A glutamate on a loop of the target, a Thalassospira sequence annotated as recombinase RecA, was the landmark of this site: both chains of the starting antibody Fv reached it.

Target: MKNYIQAGSSLLFVNATGATIASGSPVVVGSQIGVAAVDIADGESGTVQMCDVFSLPKSAGSAIVQGDAVIFDVAASAFVPSSEAPAEGDIVGACTAWEAAESAATSVVVKINTGVGTVTPA

Starting Fv: VH: QVQLVQSGAEVKKPGASVKVSCKASGYTFIRYYINWVRQAPGQGLEWMGDIDAKDGTTQYDKKFQGRVTMTRDTSISTAYMELSRLRSDDTAVYYCARSRPLGPGFEYMSVWGQGTTVTVSS VL: DIQMTQSPSFLSASVGDRVTITCRASQGISYGLAWYQQKPEKAPKRLIYAASNLASGVPSRFSGSGSGTEFTLTISSLQPEDFATYYCQQGYSDTLTFGQGTKLEIK

The two are predicted to dock like this:
Amino acid sequence: MKNYIQAGSSLLFVNATGATIASGSPVVVGSQIGVAAVDIADGESGTVQMCDVFSLPKSAGSAIVQGDAVIFDVAASAFVPSSEAPAEGDIVGACTAWEAAESAATSVVVKINTGVGTVTPA
Amino acid sequence: QVQLVQSGAEVKKPGASVKVSCKASGYTFIRYYINWVRQAPGQGLEWMGDIDAKDGTTQYDKKFQGRVTMTRDTSISTAYMELSRLRSDDTAVYYCARSRPLGPGFEYMSVWGQGTTVTVSS
Amino acid sequence: DIQMTQSPSFLSASVGDRVTITCRASQGISYGLAWYQQKPEKAPKRLIYAASNLASGVPSRFSGSGSGTEFTLTISSLQPEDFATYYCQQGYSDTLTFGQGTKLEIK
Repeated sequence: MKNYIQAGSSLLFVNATGATIASGSPVVVGSQIGVAAVDIADGESGTVQMCDVFSLPKSAGSAIVQGDAVIFDVAASAFVPSSEAPAEGDIVGACTAWEAAESAATSVVVKINTGVGTVTPA
Repeated sequence: QVQLVQSGAEVKKPGASVKVSCKASGYTFIRYYINWVRQAPGQGLEWMGDIDAKDGTTQYDKKFQGRVTMTRDTSISTAYMELSRLRSDDTAVYYCARSRPLGPGFEYMSVWGQGTTVTVSS
Repeated sequence: DIQMTQSPSFLSASVGDRVTITCRASQGISYGLAWYQQKPEKAPKRLIYAASNLASGVPSRFSGSGSGTEFTLTISSLQPEDFATYYCQQGYSDTLTFGQGTKLEIK
């Protein structure tokens, strides 16, 4: 196979956010959600995981059911249930809840990039 | 459809206070910040501060600290800016504008109100 | 506070001209810059966000470039409706700041 490049589980990400991205944090990559494998200083590059299952931040206040097509709230850097109305910049349809999370929970187990995400317009 | 509608023009004497309202419609109010920006006649734009509509957290520019109070009422999707101890150089058009942080270092105003003229004269 | 300095403050140009406006930050702000257009007696309108992203409904003759401390707004072929005042705004820090403005006048 002459067109194979690499396994698609991670990519190199250039951090232009203005702040350090902590290892384990969710990272917006176009319409998808990555997870930083290391701390990535502003202006630097680092590895971002693009598949698999992670415990990631959740906004409290609403329960998430298993299998939910969770929304990534870009302002909070946290997931909310698919029943929430998305706001500008939110990523819809990219990730799936791997486990249920109670209303008060501040984390949720998510399989990232199970779908083709959409960036919510202004 | 997305709209910010401000209260009407005000004429005030020096030493008084003014409270301007900004009613939001067409979007989920608590998912966005409301900024207040003023413009004196013939002058540029001056950011005064913002409020997170969800929890009421505020940031004020140091020039206005101690004179400005920003609040909101989520039940009617309305933000308020109150400026006290008015002086003649507070004569300006006051705008509300919604924003959403799209990550650290990524906050921009997407929709603006029509402006409220406040005139301070003896 | 991050100071934003625009140049020029005034610009006279003809319909069809290519126009460039520069904005400089007092410190590095990555891509944390927006451009706004304001016509007389009107609220500002967002043109560009994150230094180079065209806002919805904005004509393609508008473009933005730059990062760090130096940013540029370009109008590739000036139209009659483009005569306005233009502002840059840094969104990098918690306290936002605007440039002083560039008034674009018809020659």

The structures and binding effects here were all computed, and experiments would be needed to confirm them. HC and LC mark the binder's heavy and light chains, numbered sequentially rather than by an antibody scheme. The glutamate, target Glu88, formed an acidic patch with Asp73 and Asp90. Each mutant was compared with its parent, the best design up to that point.

HC Arg100Ile changed a CDR-H3 arginine that formed salt bridges with target Asp73 and Asp90, lay against Ala87 and hydrogen-bonded to the Glu88 backbone. The prediction was that, if tested, it would come out behind the parent. No reliable pose emerged, but isoleucine offers neither charge nor a side-chain hydrogen bond, so the aspartates probably lost a partner.

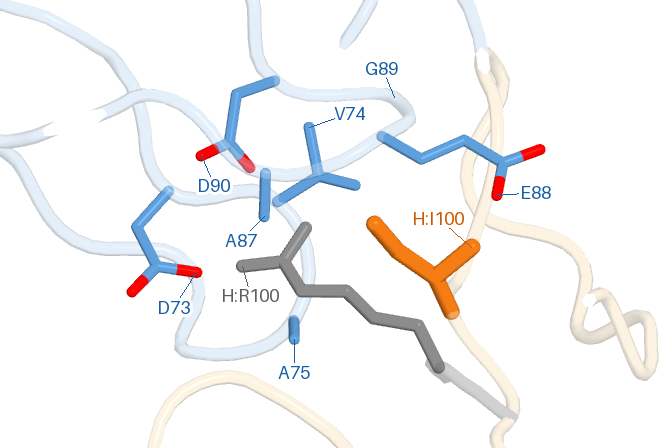
HC Arg100Ile, with the old side chain in gray, the new one in orange and target residues, including Asp73, Glu88 and Asp90, in blue. The close-ups each come from a single predicted structure, whose polar contacts are dashed; the discussion ignores those that don't recur across predictions.

HC Tyr32Lys replaced a CDR-H1 tyrosine that rested on target Ala87 and Glu88 and hydrogen-bonded to the latter's backbone. With this edit, the modelled Fv ended up binding worse. It could not be placed with confidence. A positive charge looks attractive beside a glutamate, but apparently could not stand in for the ring and its hydroxyl.

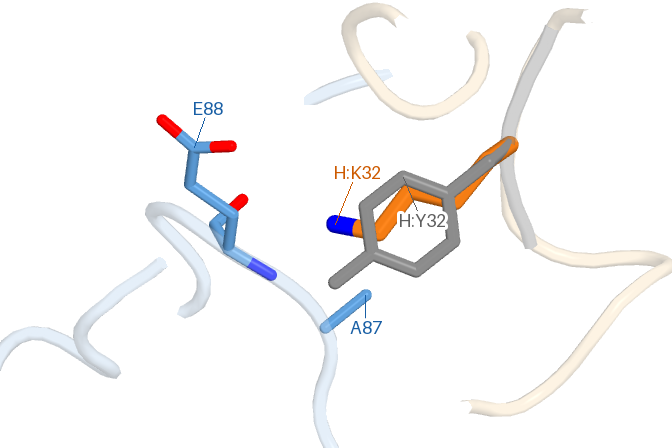
HC Tyr32Lys, laid onto the parent's pose beside target Ala87 and Glu88.

HC Phe106Val shrank a CDR-H3 side chain that leaned on target Thr17. In predicted binding, the mutant was on par with the parent, which was retained. Valine made no lasting contact, suggesting that the ring's touch on Thr17 had been worth little.

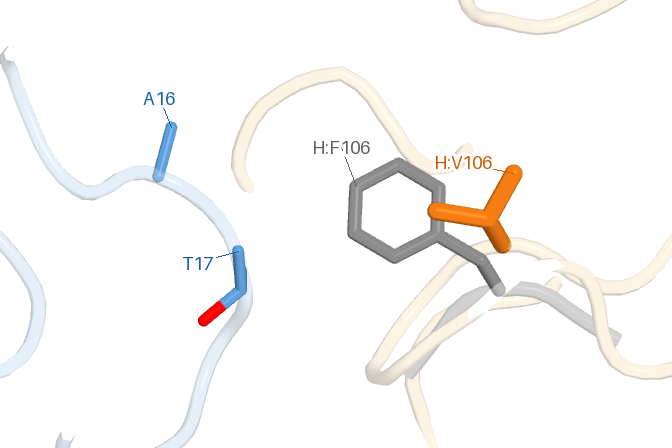
HC Phe106Val near target Ala16 and Thr17.

HC Arg100Lys put a different cation in place of the arginine bridging target Asp73 and Asp90. The predicted outcome was a loss of affinity. The pose was too uncertain to read, but charge alone seemed insufficient; arginine's flat guanidinium can spread hydrogen bonds more widely than lysine's amine.

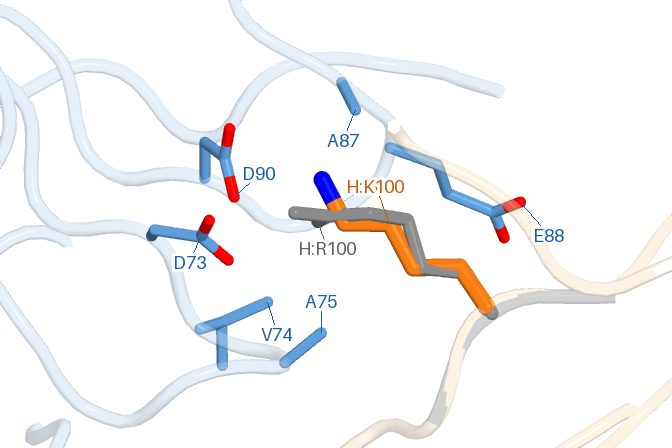
HC Arg100Lys, superimposed on the parent's pose near target Asp73, Glu88 and Asp90.

LC Asn53Thr altered a CDR-L2 residue that had no persistent contact with the target. By the calculation, it should come out far ahead of the parent in a test, and it became the new parent. Threonine made no steady contact either, so the contacts did not explain the gain. An indirect effect on loop conformation was one possibility.

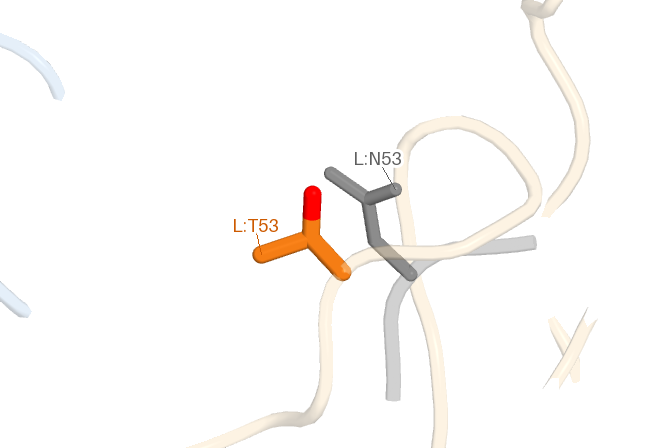
LC Asn53Thr, with no target residue near enough to be drawn.

HC Tyr32Asn put a small amide where the tyrosine lay across target Ala87 and Glu88. As for this mutant, it ended up with far weaker predicted binding. It gave no trustworthy pose. With lysine also disfavored, the likely requirement was tyrosine's combination of a broad packing surface and the reach to bond with the target backbone.

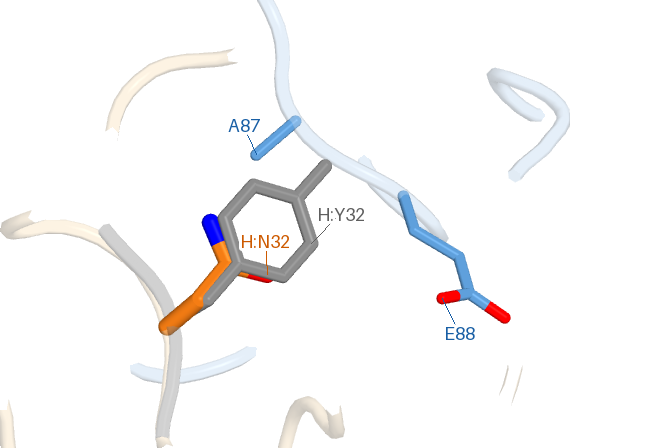
HC Tyr32Asn, overlaid on the parent's pose beside target Ala87 and Glu88.

HC Arg31Lys exchanged a CDR-H1 arginine that paired with target Asp73 and Asp90, hydrogen-bonded to the Ala85 backbone and touched Ala87. In computed binding, the edit made the Fv superior to the parent, and it was carried forward. Lysine kept the Ala85 and Ala87 contacts but moved its salt bridge to target Glu84. This may have distributed the charges better, since HC Arg100 already served the aspartates.

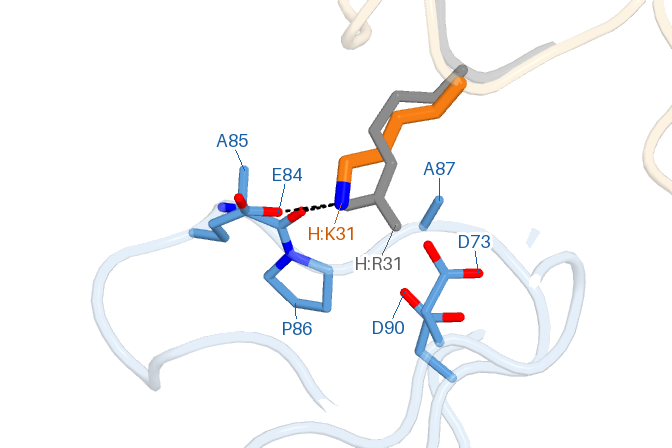
HC Arg31Lys among target Asp73, Glu84, Ala85, Ala87 and Asp90.

HC Ser110Gly removed a CDR-H3 side chain that only grazed target Glu88 and Ala122. Here the prediction was reduced affinity. Glycine had no stable contact with the target. Losing a hydroxyl near Glu88, or loosening the loop's backbone, could have been responsible.

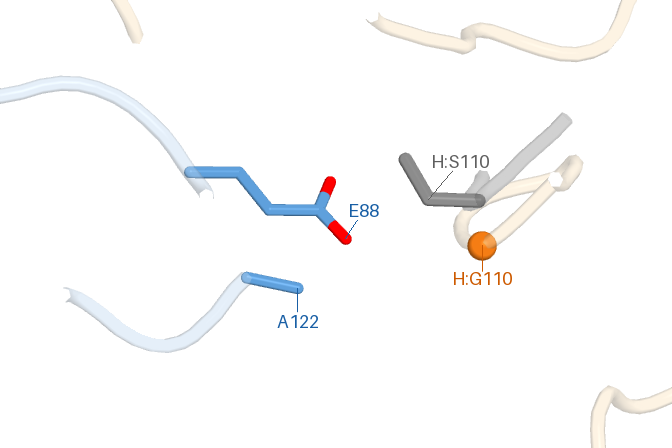
HC Ser110Gly near target Glu88 and Ala122.

LC Ser30Asp changed a CDR-L1 serine that hydrogen-bonded to the backbone of target Ala16. If tested, this mutant was expected to trail the parent. The new carboxylate sat close to target Asp42, making repulsion between like charges the likely cost.

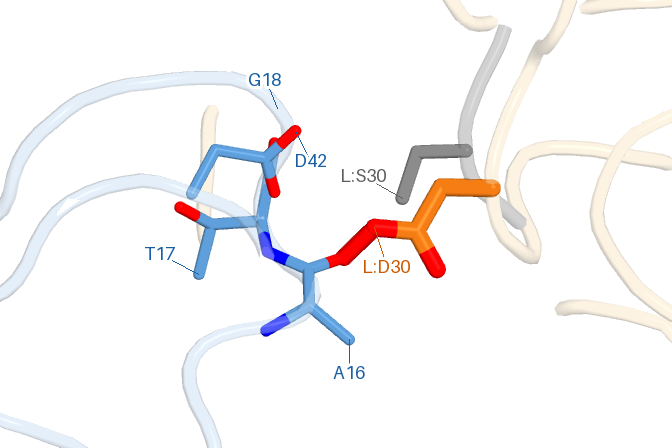
LC Ser30Asp with target Ala16, Thr17, Gly18 and Asp42.

HC Pro101Ile replaced a CDR-H3 proline nestled against target Ala75. In the model, the Fv ended up binding about as well as before, and the proline stayed. Isoleucine merely brushed target Val74 and Ala75, so neither the proline's rigidity nor its packing appeared essential.

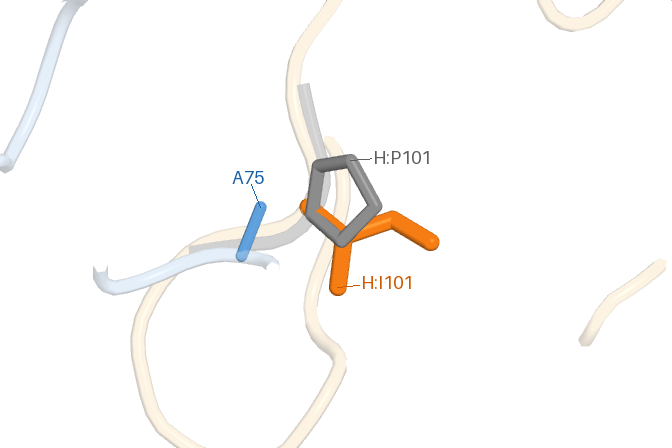
HC Pro101Ile beside target Ala75.

HC Gly103Trp introduced a bulky indole at a CDR-H3 glycine that scarcely reached target Val74. In terms of predicted binding, this made the Fv far superior to the parent, and the edit was kept. Tryptophan packed against target Phe13, Thr17, Val27, Val28 and Val74. The gain probably came from burying this largely hydrophobic surface, which glycine had no side chain to cover.

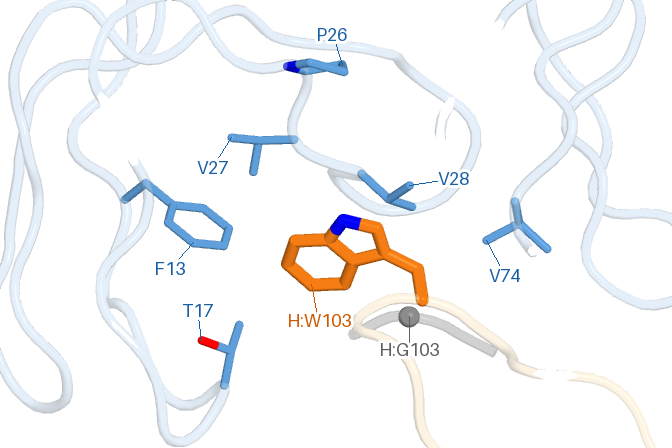
HC Gly103Trp with target Phe13, Thr17, Pro26, Val27, Val28 and Val74.

LC Ser30Ala took the hydroxyl from the serine bonded to the target's Ala16 backbone. The computed outcome was essentially no change in affinity, and the parent stood. Alanine settled against target Thr17 instead. Either the hydrogen bond mattered little or the new packing made up for it, which fitted charge being the trouble with aspartate.

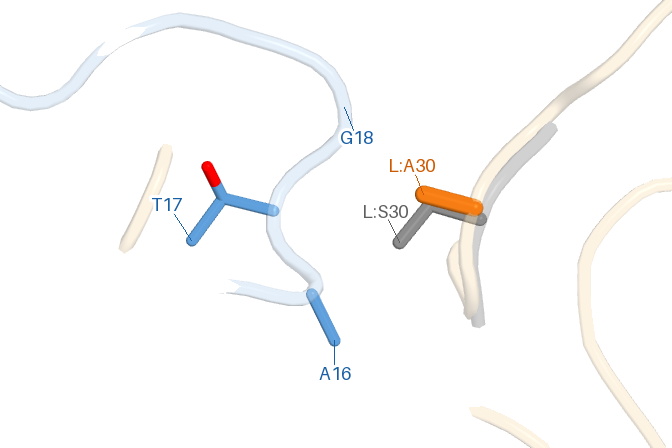
LC Ser30Ala beside target Ala16, Thr17 and Gly18.

LC Ser30Met swapped the same serine, with its bond to target Ala16, for a long nonpolar residue. Put to a test, it was predicted to fall behind the parent. Methionine spread over target Ala16, Thr17 and Gly18, but neighboring LC Tyr31 lost its packing on Ala16. The extra bulk may have displaced a more useful contact than any it made.

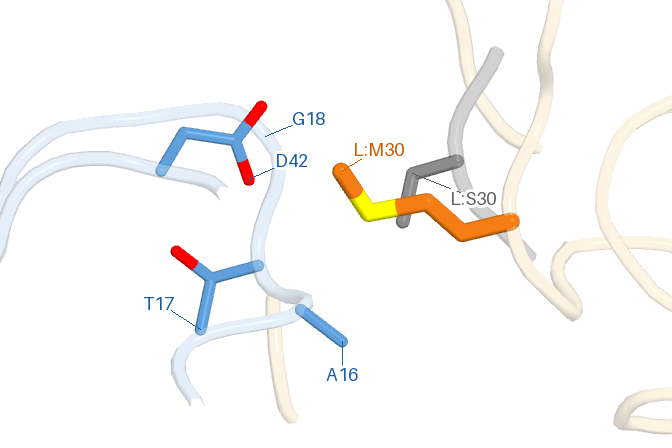
LC Ser30Met with target Ala16, Thr17, Gly18 and Asp42.

HC Arg100Lys came up again in the current parent, where the arginine bridged target Asp73 and Asp90, lay against Ala75 and Ala87 and bonded to the Glu88 backbone. The predicted result was again a loss of affinity. This time lysine kept all those contacts, while HC Arg98 gained a salt bridge to target Glu88 and HC Phe106 gained packing on Thr17. The contacts therefore did not account for the loss, although guanidinium may simply have offered better bonding geometry.

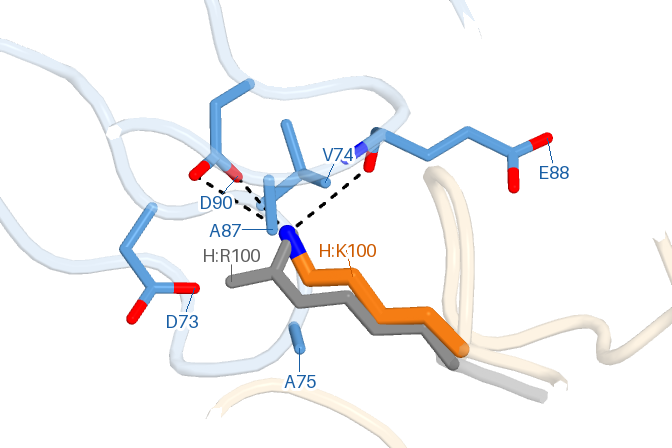
HC Arg100Lys among target Asp73, Ala75, Ala87, Glu88 and Asp90.

HC Trp103Pro substituted a compact ring for the indole covering target Phe13, Thr17, Val27, Val28 and Val74. The Fv ended up binding far worse in the prediction. Proline only skimmed Val74, much as glycine had, supporting the idea that coverage of the hydrophobic patch was what counted.

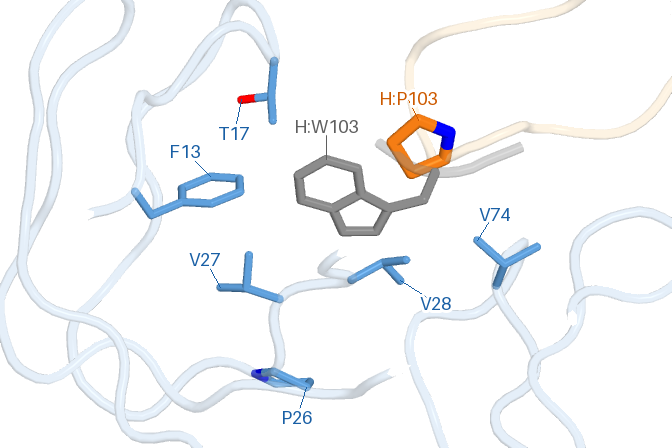
HC Trp103Pro with target Phe13, Thr17, Val27, Val28 and Val74.

The best design carried HC Arg31Lys/Gly103Trp and LC Asn53Thr. It was predicted to bind far better than the starting Fv, and its interface was modelled with confidence.

Final Fv: VH: QVQLVQSGAEVKKPGASVKVSCKASGYTFIKYYINWVRQAPGQGLEWMGDIDAKDGTTQYDKKFQGRVTMTRDTSISTAYMELSRLRSDDTAVYYCARSRPLWPGFEYMSVWGQGTTVTVSS VL: DIQMTQSPSFLSASVGDRVTITCRASQGISYGLAWYQQKPEKAPKRLIYAASTLASGVPSRFSGSGSGTEFTLTISSLQPEDFATYYCQQGYSDTLTFGQGTKLEIK

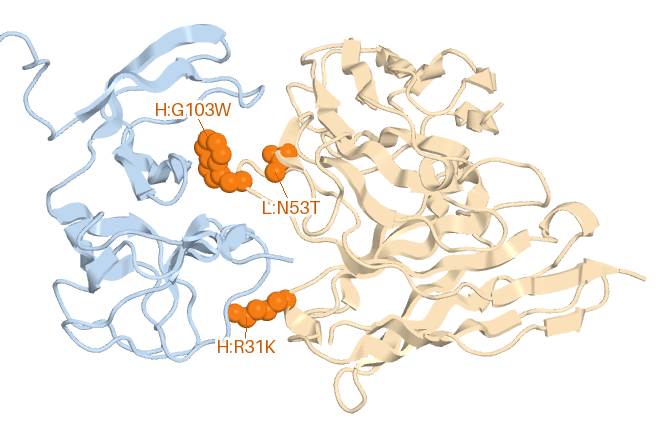
The whole final complex, with the target in pale blue, the binder in pale orange and the side chains that differ from the start as orange spheres.

Taken together, the predictions favored a binder that engaged both the acidic and the hydrophobic patch. On the acidic side, that meant arginine at HC 100 for target Asp73 and Asp90, lysine at HC 31 for Glu84, and tyrosine at HC 32 over Ala87 and Glu88. Serine was preferred to glycine at HC 110 and hydrogen-bonded to target Glu88 in the final model, alongside a salt bridge from LC Arg46, which was never varied. On the hydrophobic side, they favored tryptophan at HC 103 against target Phe13, Val27, Val28 and Val74. LC 30 did best small and uncharged, and threonine was preferred at LC 53 for reasons unknown, while HC 101 and HC 106 each tolerated another nonpolar residue. The changes to avoid were acid or bulk at LC 30, a small residue at HC 103, loss of the tyrosine at HC 32, and replacement of HC Arg100, even by lysine.